# Fitting a nanobody to an Enterococcus mRNA interferase

How can a binder cover a surface where hydrophobic side chains lie among charges of both signs? It has to bury the greasy parts while finding suitable partners for the polar ones. Here the target is an mRNA interferase from Enterococcus, and the binder is a 126-residue nanobody. All structures and outcomes are computed, not measured.

Target sequence: MVRQGDILFIDLNPTKGNEMAKKRPCVVVSNDYYNKSFNTVLVMPISSSKKYLEEKFVRSNAFQTVTETQKSKVQGTILCQHIRSVDLLHRSNLEVVDTVTAEMKERLSEITKYFF

Starting nanobody: QVQLQESGGGLVQAGGSLRLSCAASERSLSDYVVGWFRQGPGKEREFAAAIWPDGVVFYYADSVKGRFTISRDNDKNTVYLQMNSLKPDDTAVYYCAAGRDIEFSGATNPEEYSYWGQGTQVTVSS

Here is the predicted structure of the unmutated complex.
């Protein structure tokens, strides 16, 4: 079962406009109760673009730099503003690649409060 | 069609470092998973490392984890394997390979890769 903080490749297509597209790594940010209770989960995509290392992005809560994961298989920037509801069964092979640290999991949970 | 050329191999003493390069011509690697495989004397070819097009996901064999670092520079159309703390057991011909749409669990399977370089020899002396 996929859990909060898990990272998977997710096919985000189709999309429109400024939505992030393509199959890419995303972190599950919805909690385990939500994920068990519903057919969709909330995810945030991860990008390796070096522009997110610039000071204006590093200072923003919407961009969370990932330098450490539990299995050391992922590095990049979590784009929190691209949070999205997805059907994991139909958009992924359900293969968990890695998991964020407990500290990052809590930080992402706090950040979602800025959207509401 | 992607043509791959490895470079950077050679002779090095145990504990030393080498950086292998895998440069592509004809086409961009930016949509490809790139993997490094190696074959030691009298051994089967084995997976060493892979990096996904996104530059976010990478995977290392247990035998090299912590010592090898894979990276990519899409502007130079090149993937690198930085090899530190080399051991005699790392002696092998190192091959880079590229494939599209490789699932994470499939990255260790040579059959998932469509294009291969000719290999570069790495020899680690004791």
């Amino acid at each position: 079962m996929v859990r909060q903080g898990d990272i998977l490749f997710i096919d985000l297509n189709p999309t429109k406009g400024n939505e992030m597209a393509k199959k890419r790594p995303c972190v599950v940010v919805s909690n385990d109760y939500y994920n068990k209770s519903f057919n969709t989960v909330l995810v945030m995509p991860i990008s390796s673009s070096k522009k997110y290392l610039e000071e204006k992005f590093v200072r923003s809560n919407a961009f969370q730099t990932v330098t450490e994961t539990q299995k050391s298989k992922v590095q990049g920037t979590i784009l929190c503003q691209h949070i999205r509801s997805v059907d994991l069964l139909h958009r992924s092979n359900l293969e968990v690649v890695d998991t964020v640290t407990a500290e990052m999991k809590e930080r992402l949970s706090e950040i979602t409060k800025y959207f509401f | 069609q992607v043509q791959l050329q490895e470079s950077g191999g050679g002779l090095v003493q145990a504990g030393g470092s080498l950086r292998l390069s895998c440069a592509a011509s004809e086409r961009s690697l930016s949509d490809y998973v790139v993997g490094w495989f190696r074959q030691g004397p009298g051994k089967e070819r084995e997976f060493a490392a892979a990096i996904w097009p996104d530059g976010v996901v990478f995977y290392y064999a247990d035998s090299v984890k912590g010592r090898f670092t894979i990276s990519r520079d899409n502007d130079k159309n090149t993937v690198y394997l930085q090899m530190n703390s080399l051991k005699p057991d790392d002696t092998a011909v190192y091959y880079c390979a590229a494939g599209r749409d490789i699932e994470f669990s499939g990255a260790t399977n040579p059959e998932e890769y469509s294009y291969w370089g000719q290999g570069t020899q790495v020899t680690v002396s004791s």

Numbering is sequential along each chain, not by an antibody scheme. The nanobody begins with its CDR2 loop against the target's Phe9, Pro25, Ile46 to Ser48 and Lys73 to Gln75, while CDR3 reaches Asn93, Glu95 and Val97. Every replacement is in the binder, and each design is built from and compared with the best design so far.

## Design 1: G55A+F104V

Is G55A+F104V likely to hurt the interaction?

Prediction: No, it should help greatly.

In CDR3, Phe104 rests against the target's Phe9, Lys73, Glu95 and Val97. Val104 keeps Lys73 and Val97 and forms a backbone hydrogen bond with Glu95. In CDR2, Ala55 only grazes the target's Ser48 and Gln75, as glycine does. The smaller valine may let CDR3 settle better, although neither replacement is tested alone. Both carry forward, with the binder's Glu103 now near the like-charged Glu95.

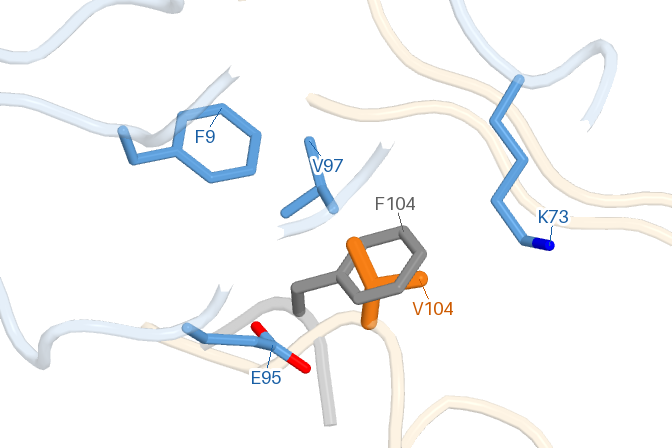
F104V beside target Phe9, Lys73, Glu95 and Val97, with the old side chain gray, the new one orange and target residues blue. In every panel, a dashed line is a polar contact in that particular model; some don't hold up in repeat predictions, and the text doesn't count them.

## Design 2: E103Y+S105R

Does E103Y+S105R hurt or help binding?

Prediction: It helps.

Glu103 hydrogen-bonds to the target's Asn93 but sits close to Glu95, whereas neutral Tyr103 lies against both. Arg105 turns serine's hydrogen bond with Glu95 into a salt bridge and keeps the backbone bond. Removing a repulsion and adding an attraction plausibly suit this acidic spot. Both replacements stay.

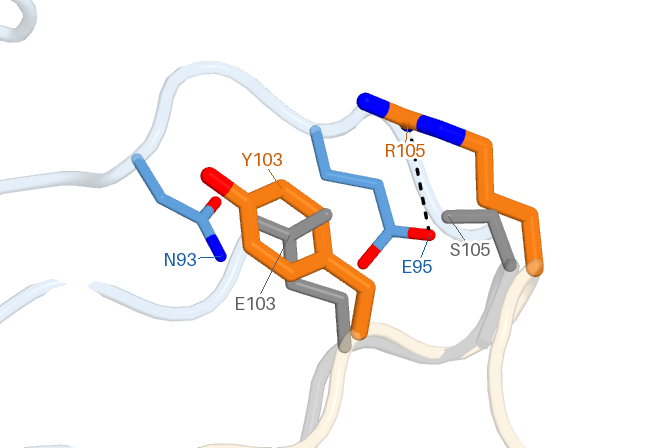
E103Y+S105R with target Asn93 and Glu95.

## Design 3: V57T+Y59F

Is there any binding benefit from V57T+Y59F?

Prediction: None. The pair is a major liability.

In CDR2, Val57 touches the target's Phe9 and Pro25, and Tyr59 leans on Lys73. Threonine brings a hydroxyl to a hydrophobic patch, while phenylalanine removes the one at position 59. Either could matter, but the variant has no reliable modelled placement to inspect. Design 2 stands.

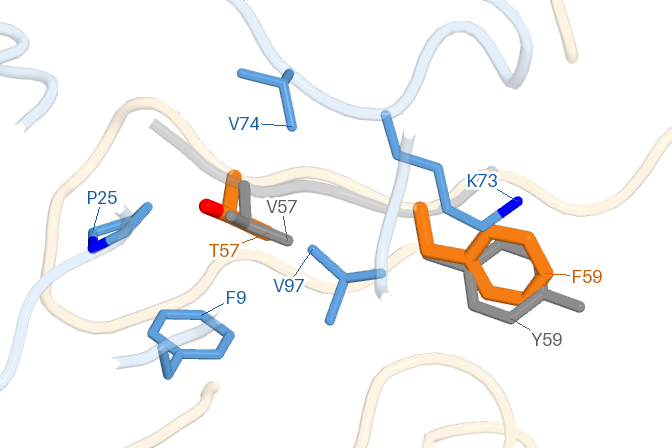
V57T+Y59F overlaid on the earlier pose, near target Phe9, Pro25 and Lys73.

## Design 4: F58E+Y59Q

Is binding impaired by F58E+Y59Q?

Prediction: Yes, severely.

Phe58 pairs its backbone with that of the target's Lys73, which Tyr59 also touches. Glutamate could in principle keep that bond, so losing two aromatic rings may be the trouble. The new contacts are too uncertain to confirm this, and both replacements are dropped.

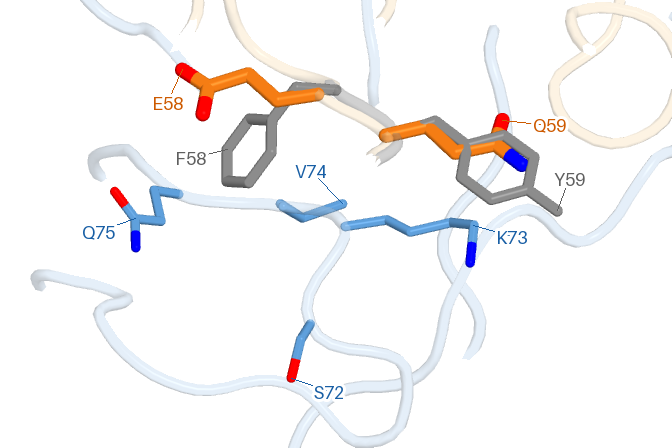
F58E+Y59Q overlaid on the earlier pose, along target Ser72 to Gln75.

## Design 5: W52R+V104K

Is W52R+V104K positive, negative or null for affinity?

Prediction: Strongly negative, most likely.

Trp52 in CDR2 contacts the target's Phe9, and Val104 contacts Lys73 and Val97. Charges at these largely nonpolar contacts are probably costly, and Lys104 might repel Lys73. No dependable pose emerges, so design 2 remains.

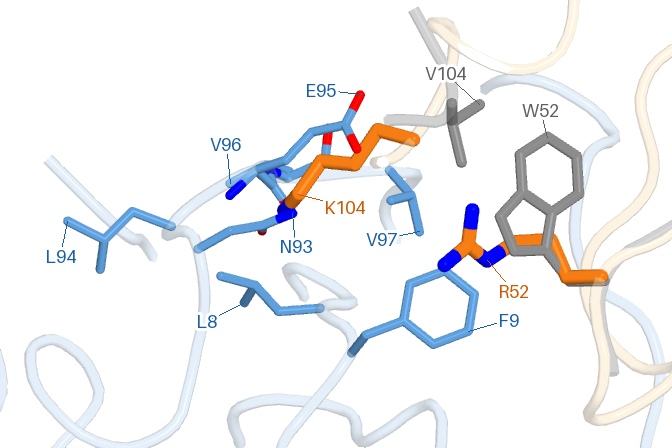
W52R+V104K overlaid on the earlier pose, near target Phe9, Glu95 and Val97.

## Design 6: V56P+Y103F

Would V56P+Y103F be likely to harm the interaction?

Prediction: Yes, badly.

Val56 nestles among the target's Pro25, Ile46, Ser47 and Ser48, and shares a backbone hydrogen bond with Gln75. Proline lacks an amide hydrogen and restricts the backbone, which could disrupt this arrangement. Phe103 also removes a hydroxyl from the ring beside Asn93 and Glu95. The binding geometry becomes uncertain, and neither is kept.

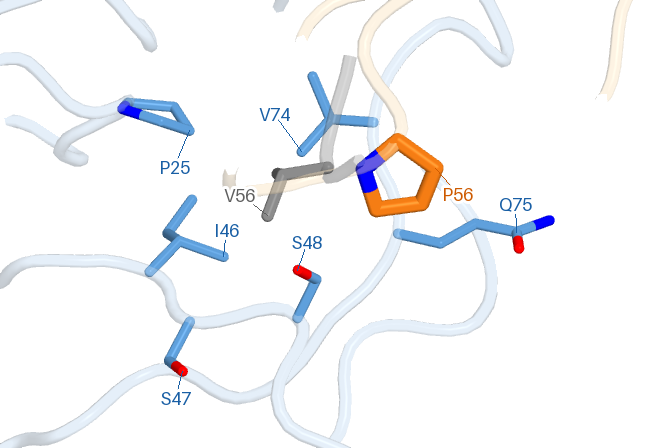
V56P with target Pro25, Ile46, Ser47, Ser48 and Gln75.

## Design 7: W52P+V56I

Does W52P+V56I help binding or hurt it?

Prediction: It hurts a great deal.

Proline removes the indole that meets the target's Phe9 and may reshape CDR2. Isoleucine adds just one carbon where Val56 meets Pro25 and Ile46, but this pairing cannot show whether that is tolerated. The variant cannot be placed with confidence, and design 2 continues.

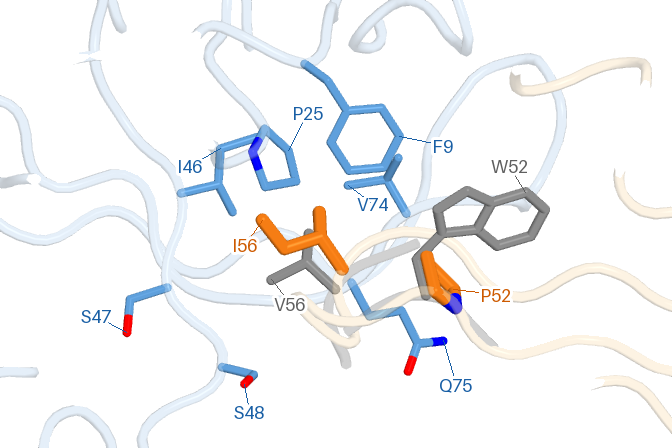
W52P+V56I overlaid on the earlier pose, near target Phe9, Pro25 and Ile46.

## Design 8: D54E+Y103R

Does binding benefit from D54E+Y103R?

Prediction: Yes, there is a clear benefit.

Asp54 in CDR2 touches the target's Pro25. Glu54, one carbon longer, instead lies along Arg24 and forms a salt bridge with it, keeping the backbone bond to Ser48. Arg103 preserves tyrosine's contacts with Asn93 and Glu95 and adds a hydrogen bond to the Asn93 backbone. Either new interaction could explain the gain, and both replacements carry forward.

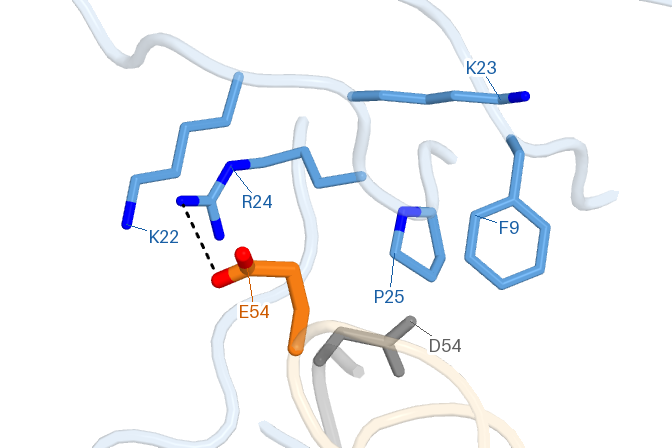
D54E near target Lys22, Lys23, Arg24 and Pro25.

## Design 9: W52L+V57W

Does W52L+V57W impair binding?

Prediction: Yes, sharply.

Trp52 and Val57 both meet the target's Phe9, and Val57 also touches Pro25. The new pair is still hydrophobic but moves the bulk from one position to the other, suggesting that shape matters here. No trustworthy pose is available to check this. Design 8 stands.

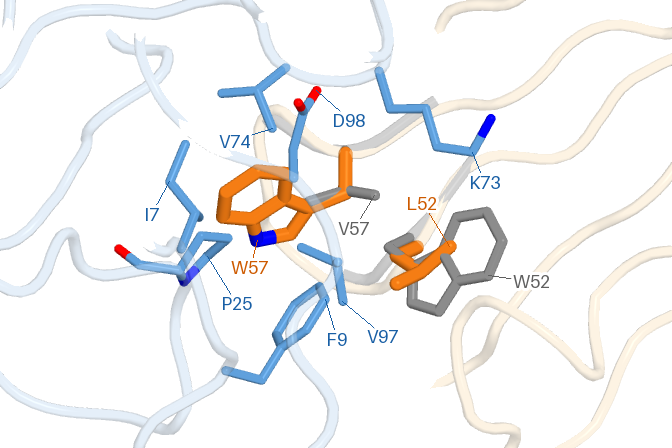
W52L+V57W overlaid on the earlier pose, near target Phe9, Pro25 and Val97.

## Design 10: E54K+Y59I

How does E54K+Y59I rate for affinity: positive, negative or null?

Prediction: Most likely negative, by a wide margin.

Lys54 retains the contact with the target's Arg24 and the backbone bond to Ser48, but trades the salt bridge for a positive charge near Lys22 and Arg24. Ile59 still touches Lys73, as tyrosine does. Repulsion is the more visible explanation, though isoleucine may contribute. Both are discarded.

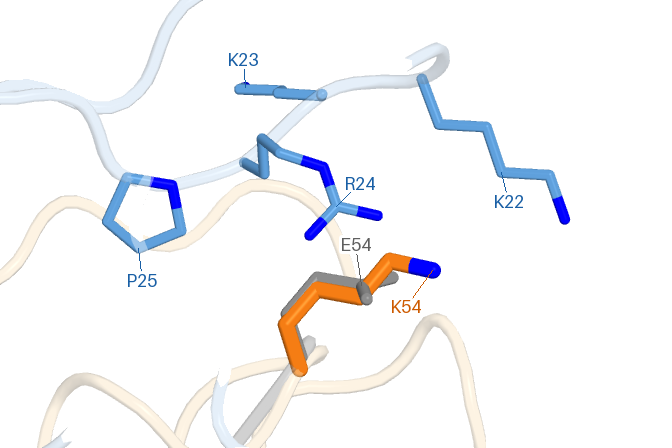
E54K near target Lys22, Lys23 and Arg24.

## Design 11: Y59R+D101I

Is the interaction likely to suffer from Y59R+D101I?

Prediction: Yes, heavily.

Asp101 in CDR3 forms a salt bridge with the target's Lys23, which isoleucine cannot do. Arg59 puts a positive charge where tyrosine meets Lys73. Both changes seem ill-suited to basic neighbours, although the variant's placement is unresolved. Design 8 remains.

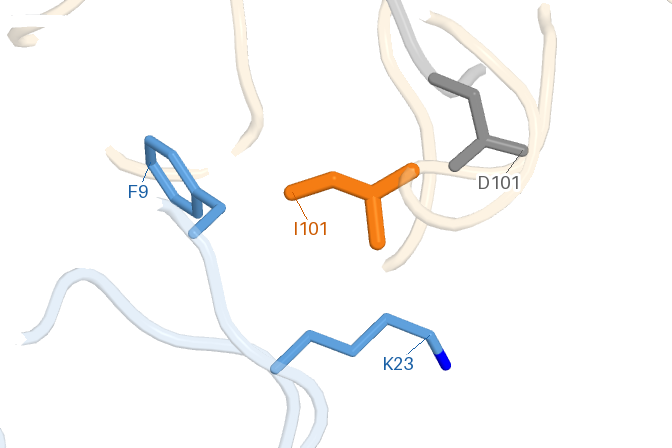
D101I with target Phe9 and Lys23.

## Design 12: V56F+R103E

Is V56F+R103E a help or a hindrance to binding?

Prediction: A serious hindrance.

Phenylalanine may crowd the space Val56 fills beside the target's Ile46 to Ser48. Glu103 gives up the arginine that bonds to the Asn93 backbone and would return an acid to the vicinity of Glu95. With no reliable pose, these remain inferences. Neither replacement stays.

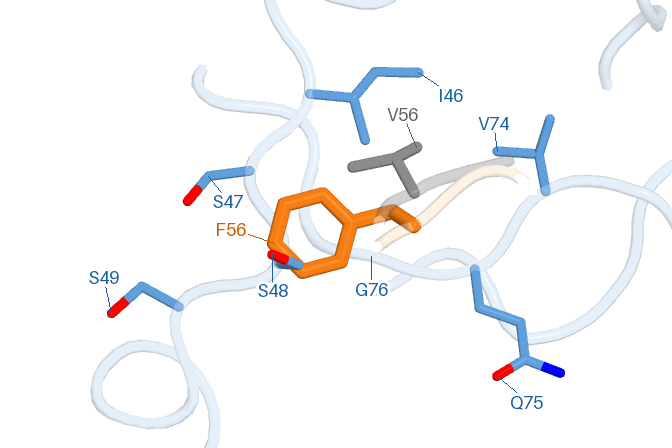
V56F overlaid on the earlier pose, near target Ile46, Ser47, Ser48 and Gln75.

## Design 13: R103V+R105T

Does R103V+R105T bring any binding benefit?

Prediction: None. It carries a large cost.

Val103 touches the target's Glu95 but loses arginine's contacts with Asn93. Thr105 only brushes Glu95, losing both the salt bridge and the backbone bond. The binder's Val104 gains some packing against Glu95, apparently too little to replace those polar links. Design 8 is retained.

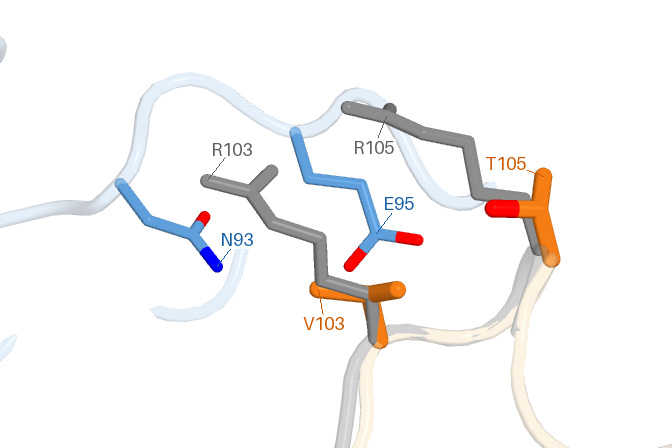
R103V+R105T with target Asn93 and Glu95.

## Design 14: P53A+A55Q

Is binding weakened by P53A+A55Q?

Prediction: Yes, greatly.

Both positions are in CDR2 and make little contact. Pro53 skims the target's Phe9, Ala53 has no consistent partner, and Gln55 grazes Ser48 and Gln75 as alanine does. However, the intervening Glu54 loses its salt bridge to Arg24 and picks up Pro25. These neighbours may therefore shape the loop that aims Glu54. Both replacements are dropped.

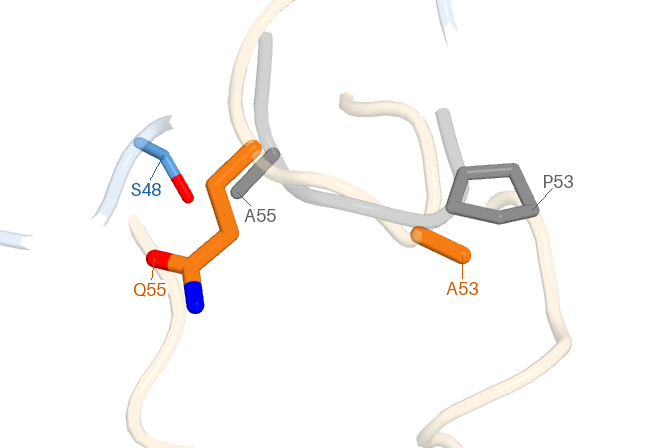
P53A+A55Q near target Ser48.

## Design 15: R103S+V104Y

Would R103S+V104Y be positive, negative or null for affinity?

Prediction: Very negative, in all likelihood.

Serine probably lacks arginine's reach to the target's Asn93 and Glu95. Tyr104 restores aromatic bulk where valine fits against Lys73 and Val97, echoing the starting phenylalanine. The model finds no convincing arrangement, so the cause stays open and neither is kept.

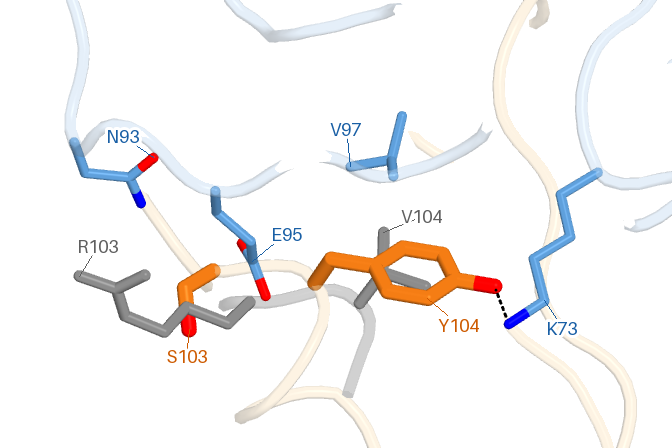
R103S+V104Y with target Lys73, Asn93, Glu95 and Val97.

## What this target wants from a binder

Design 8 is the best overall. It differs from the start by D54E+G55A+E103R+F104V+S105R and is predicted to bind far better, with a confidently modelled interface.

Final nanobody: QVQLQESGGGLVQAGGSLRLSCAASERSLSDYVVGWFRQGPGKEREFAAAIWPEAVVFYYADSVKGRFTISRDNDKNTVYLQMNSLKPDDTAVYYCAAGRDIRVRGATNPEEYSYWGQGTQVTVSS

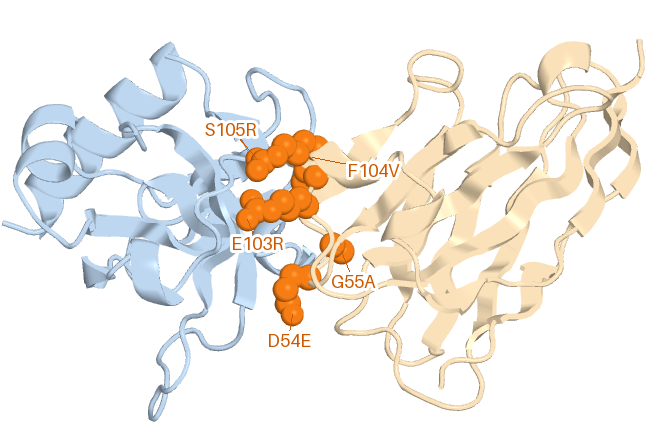
The final complex, with the target pale blue, the binder pale orange and side chains that differ from the start as orange spheres.

Because replacements come in pairs, preferences at single positions are inferred. In CDR2, the predictions favor keeping the binder's Trp52 and Val57 over the target's Phe9, a compact Val56 beside Pro25 and Ile46, and aromatic Phe58 and Tyr59 along Lys73 to Gln75. Backbone hydrogen bonds from binder positions 56 and 58 pin this stretch in the model.

Around it, they favor matched charges: the binder's Glu54 and Asp101 facing the target's Arg24 and Lys23, and its Arg103 and Arg105 by Asn93 and Glu95, with a small hydrophobic Val104 between the arginines. They argue against like charges facing each other, polar or bulkier substitutes for the valines, short side chains at 103 and 105, and disturbing Pro53 and Ala55, which may hold Glu54 in place.